# Tuning a nanobody against a nucleotidyltransferase domain-containing protein

The target is a nucleotidyltransferase domain-containing protein: MDKHLSKTDCFSGYPKEISDIVSKLKEFYKPEMVILFGSWARGDYSEGSDVDFLIVKRTKRRPLWRRVDVRRIVGTDIPMDVVVYTPREFEELQKSGSAFLKDVLKEGKILYEKG

The starting nanobody, numbered sequentially along its chain, is: QVQLVESGGGLVQAGDSLRLSCAASGRTSSIRATAWFRQAPGKEREFVAAIRLRFGLTYYADSVRGRFTISKDNAKNTVNLRMNSLKSEDTAIYYCAASRGYDLAGLDNPGLYDYWGQGTQVTVSS

All structures and binding effects described here are computed, with none measured.

## CDR3 and CDR2 around target I110

The first variant is Y102E+L104F, and the modelled interface deteriorates sharply. In the parent, the best design so far, these CDR3 residues flank target I110: Y102 also touches C10 and E113, while L104 rests against I35, L105 and G108. The variant has no reliable binding pose, so its contacts are unknown. Glutamate could repel target E113, or phenylalanine could crowd the leucine's site.

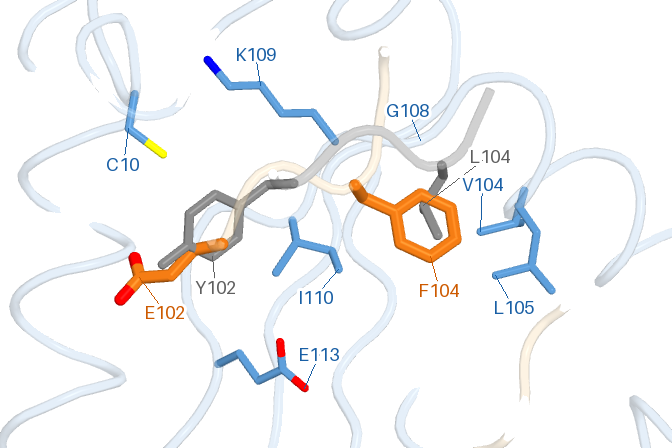
Y102E and L104F near target C10, L105, I110 and E113, with old side chains gray, new ones orange and target residues blue. Dashes in these pictures mark polar contacts in a single prediction; the text counts only contacts that most of the models share.

For G56T+Y102R, the predicted effect is strongly negative. Binder G56, in CDR2, only grazes target Q94, and the variant cannot be placed with confidence. Arginine might seem a good partner for target E113, but it may cover C10 and I110 less well than a ring. Threonine could also restrict the loop's backbone.

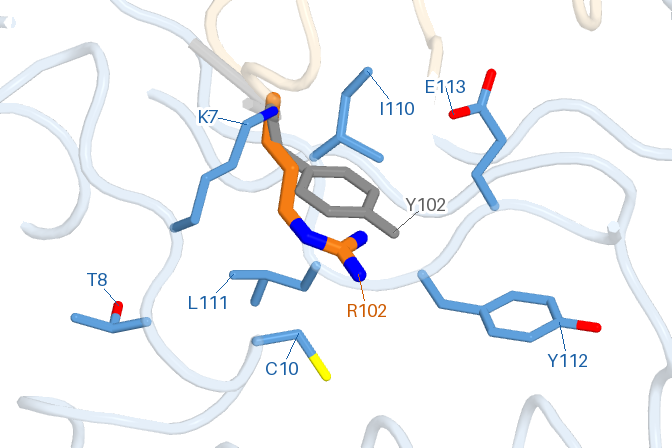
Y102R with target K7, C10, I110 and E113.

R52Y+N109R has a large negative predicted effect. The parent's R52, in CDR2, lies against target I110 and forms a salt bridge with E113, whereas N109, in CDR3, has no lasting contact. No dependable pose emerges. Losing the charge pair is a plausible cause, though the added arginine may contribute.

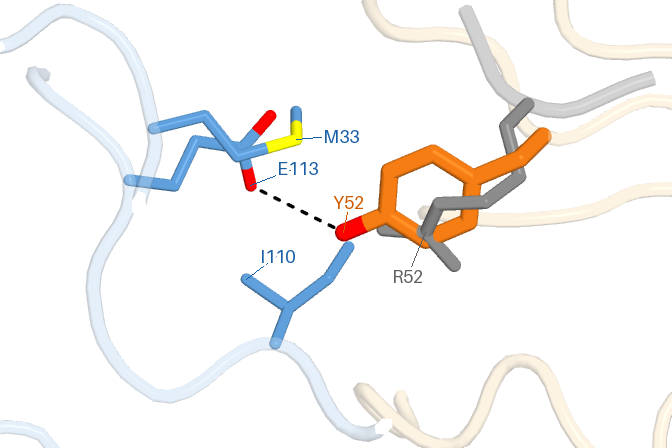
R52Y beside target M33, I110 and E113.

## The edges of the CDR2 contact

With G56L+Y59N, the modelled interface deteriorates severely. Binder G56 and Y59 merely brush target Q94 and L105, respectively, so their contacts do not explain why the pose becomes uncertain. Glycine's flexibility or tyrosine's bulk may help to shape CDR2.

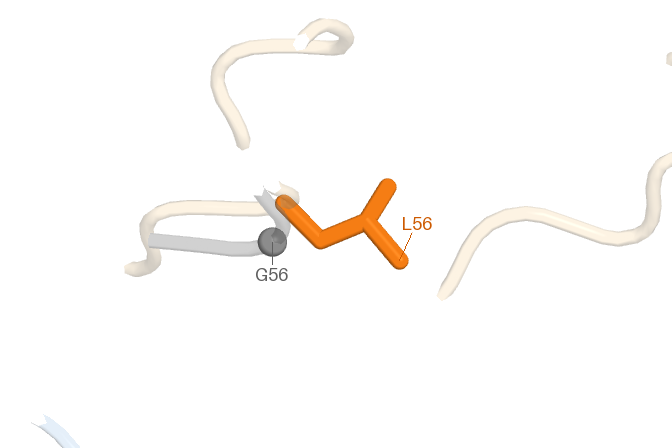
G56L, with no target residue near enough to be drawn.

The predicted effect of R54H+A105L is also heavily negative. Binder R54, in CDR2, forms a salt bridge with target E32, lies along E113 and K114, and hydrogen-bonds to the K114 backbone. Binder A105, in CDR3, touches target K106. The variant finds no convincing placement, perhaps because histidine is too short to span arginine's contacts, or because leucine needs more room than alanine.

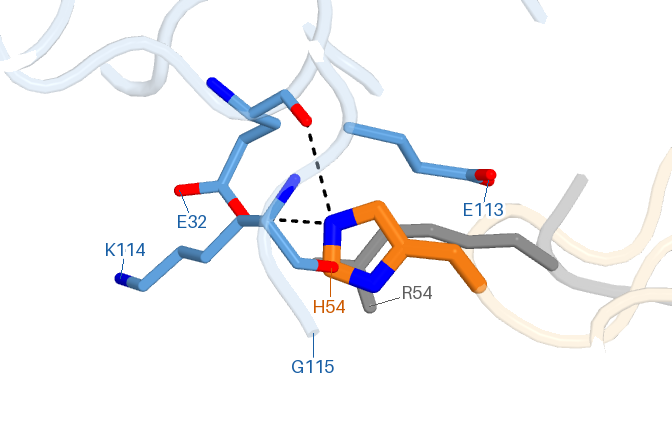
R54H among target E32, E113, K114 and G115.

## The surface around target C10 and E113

G101E+Y102W makes the modelled interface deteriorate greatly. Binder G101 has no steady partner, but it adjoins the CDR3 ring that covers target C10, I110 and E113. The resulting pose is too uncertain to read. Tryptophan may be too large, or replacing glycine with an acidic residue may disturb the loop.

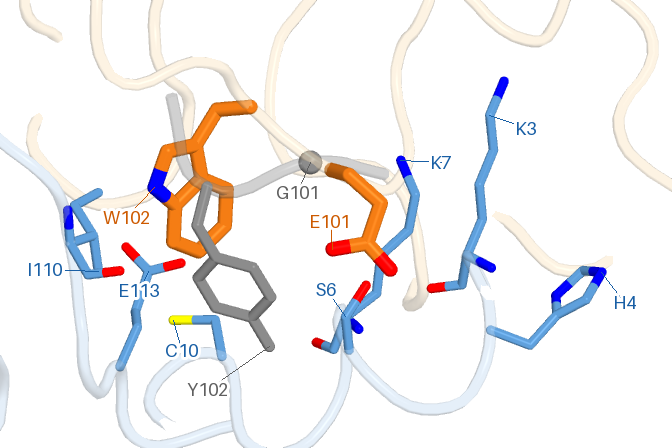
G101E and Y102W, laid onto the parent's pose, near target K7, C10, I110 and E113.

For G101D+Y102M, the predicted effect is again strongly negative, with no trustworthy pose. Methionine is hydrophobic but lacks the flat face that tyrosine offers target C10 and I110. Since this variant and the previous one both put an acid at binder position 101, neither isolates position 102.

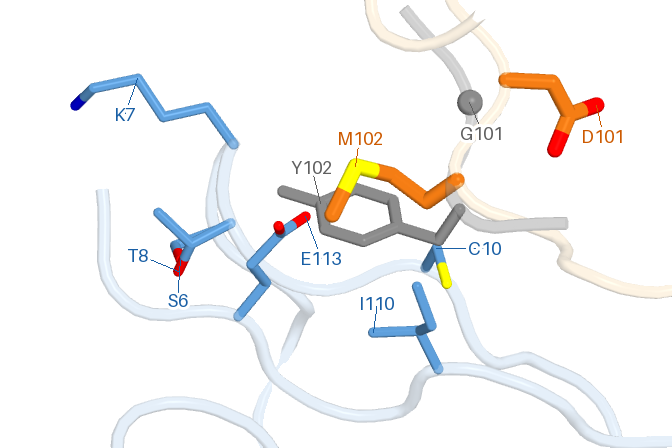
G101D and Y102M near target K7, C10, I110 and E113.

Under R52S+N109R, the modelled interface deteriorates steeply, and the binder's position is unresolved. Serine is uncharged and probably too short to replace arginine against target I110 and E113. However, N109R accompanies both substitutions at position 52 so far and could account for either result.

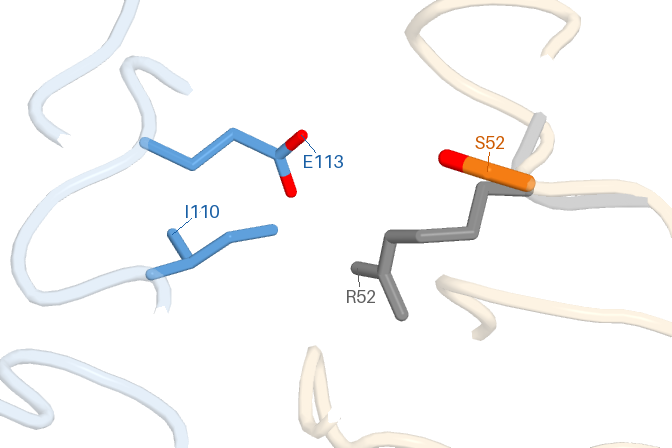
R52S, laid onto the parent's pose, with target I110 and E113.

R54Y+Y102F improves the modelled interface. Binder Y54 trades the salt bridge with target E32 for a hydrogen bond and gives up the bond to the K114 backbone. It still lies along E113 and K114, and now packs against E32 and G115 too. Binder F102 keeps target C10, I110 and E113 and adds T8 and D9.

Broader packing may compensate for the lost charge pair, and the hydroxyl at position 102 appears dispensable. Neither substitution can be credited alone, and both pass into the new parent.

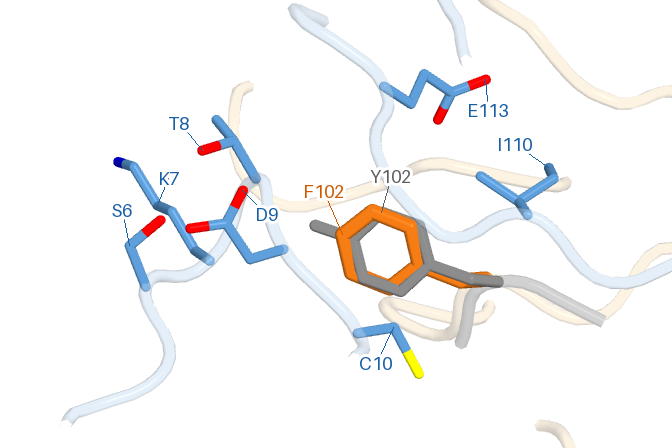
Y102F with target T8, D9, C10, I110 and E113.

## CDR2 across the target's strands and helices

The predicted effect of F55L+L57I is positive. In the parent, F55 touches target E32, M33, V56, P87 and F90, while the smaller L55 keeps only M33 and V56. At binder position 57, isoleucine retains F90 and L105 on the target's helices and exchanges polar Q94 for M33 on a strand.

The two aliphatic side chains may fit together more comfortably around target M33, which would make fit more important than the extent of contact. This variant becomes the parent, carrying R54Y+F55L+L57I+Y102F.

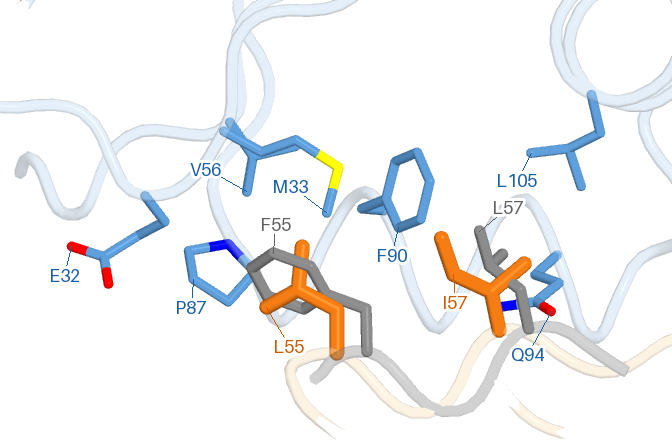
F55L and L57I with target M33, V56, F90, Q94 and L105.

With A33S+R52Y, the modelled interface deteriorates sharply. Binder position 33, in CDR1, has no steady target contact as either residue. Y52 keeps the packing on target I110 and lies against E113, but offers it a hydrogen bond in place of a salt bridge. Elsewhere, binder I57 loses target M33 and binder L104 loses G108, suggesting that the disturbance spreads across both loops.

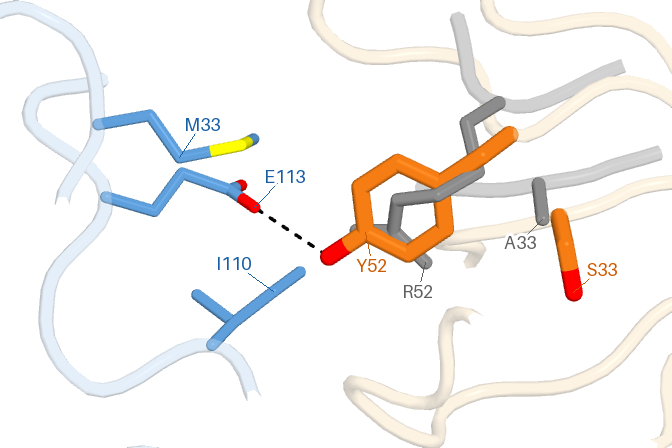
A33S and R52Y, with target M33, I110 and E113.

R52Y+G56S has a negative predicted effect, though a smaller one. Binder S56 only skims target Q94, as glycine did. Y52 again replaces the E113 salt bridge with a hydrogen bond, and both it and Y54 gain target M33. Meanwhile, binder L104 loses target L105 and G108, and binder R65 approaches the like-charged target K102.

Every variant lacking R52 falls behind its parent, with or without N109R. That points to a need for this arginine, although it is never changed alone.

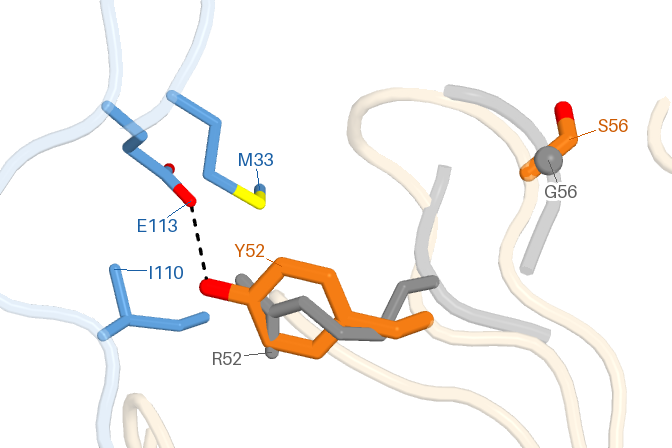
R52Y and G56S, with target M33, I110 and E113.

## The hydrophobic site between target I35 and L105

For T58N+L104Q, the predicted effect is strongly negative. The parent's T58, in CDR2, makes a backbone hydrogen bond with target Q94, and L104 sits among target I35, L105, G108 and I110. The variant has no well-defined pose. Glutamine would bring a polar amide into nonpolar surroundings, where it is unlikely to recover the hydrogen bonds it makes with water.

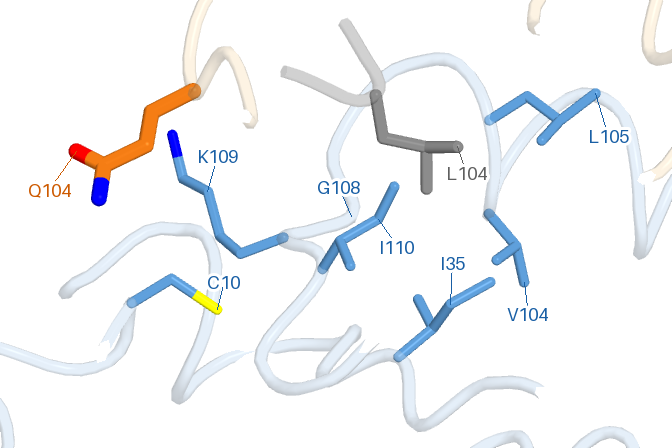
L104Q, laid onto the parent's pose, among target I35, L105, G108 and I110.

T58H+L104Y causes the modelled interface to deteriorate severely, leaving the placement uncertain. Tyrosine is longer and more rigid than leucine, and its hydroxyl may lack a partner near target I35 and I110. Histidine could also shift the stretch of CDR2 that meets target Q94.

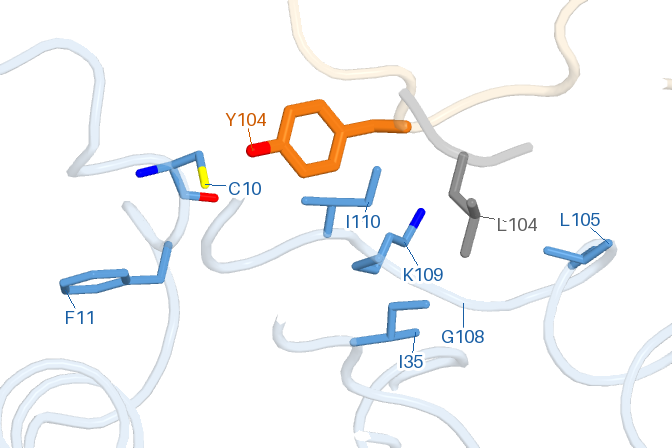
L104Y, laid onto the parent's pose, near target I35, L105, G108 and I110.

The predicted effect of F102Y+L104H is large and negative, and no credible pose results. Binder F102 covers target C10, I110 and E113, just as tyrosine does in the starting design. Suspicion therefore falls mainly on histidine, a polar ring in the leucine's hydrophobic site.

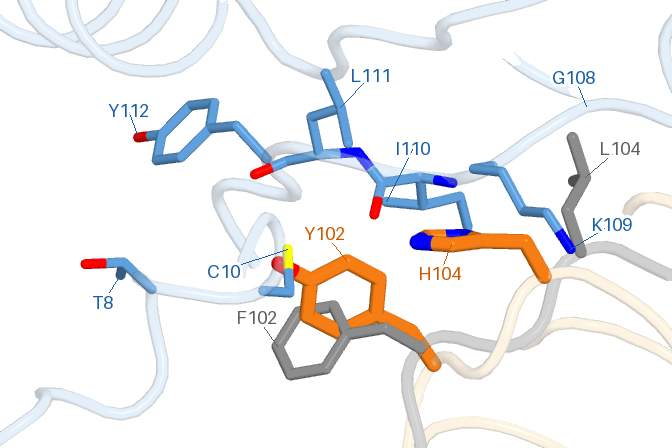
F102Y and L104H, laid onto the parent's pose, near target C10, G108 and I110.

With I57L+L104W, the modelled interface deteriorates drastically, again without a reliable pose. Binder I57 touches target M33, F90 and L105, and the leucine replacing it is already tolerated in earlier parents. Tryptophan is the likelier cause, as its double ring may not fit between target L105 and I110.

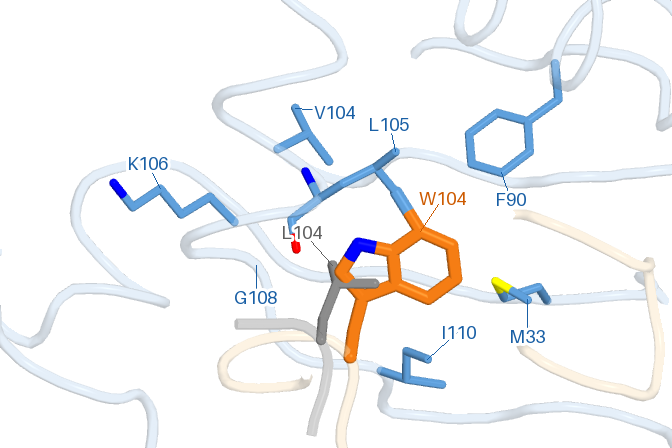
L104W among target M33, F90, L105, G108 and I110.

## What the target wants from a binder

The best design carries R54Y+F55L+L57I+Y102F. Its modelled interface improves greatly on the start, although it is predicted with only moderate confidence.

Its sequence is: QVQLVESGGGLVQAGDSLRLSCAASGRTSSIRATAWFRQAPGKEREFVAAIRLYLGITYYADSVRGRFTISKDNAKNTVNLRMNSLKSEDTAIYYCAASRGFDLAGLDNPGLYDYWGQGTQVTVSS

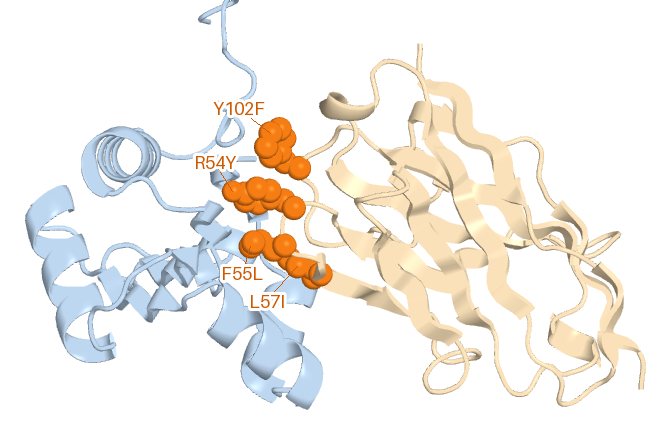
The final complex, with the target pale blue, the binder pale orange and side chains that differ from the start as orange spheres.

The predictions favor compact aliphatic side chains on the target's hydrophobic face. Binder L55 meets target M33 and V56, binder I57 meets M33, F90 and L105, and binder L104 fits among I35, L105, G108 and I110. Beside these, binder F102 lays a plain aromatic ring over target C10, I110 and E113.

On the acidic side, the predictions favor keeping binder R52, which joins R32 of CDR1 in salt bridges with target E113. Target E32 can accept a neutral partner, with binder Y54 hydrogen-bonding to it and packing along E113 to G115. The design also retains the backbone bond from binder T58 to target Q94, and the small A105 against target K106.

The substitutions to avoid are those that remove R52, put a ring or polar group at binder position 104, or place a charged, flexible or oversized side chain at 102. Replacing binder G56 or G101 also looks risky, despite their having little or no target contact. Because substitutions always come in pairs, these preferences are inferences, best supported at positions 52 and 104, where the pattern recurs with different partners.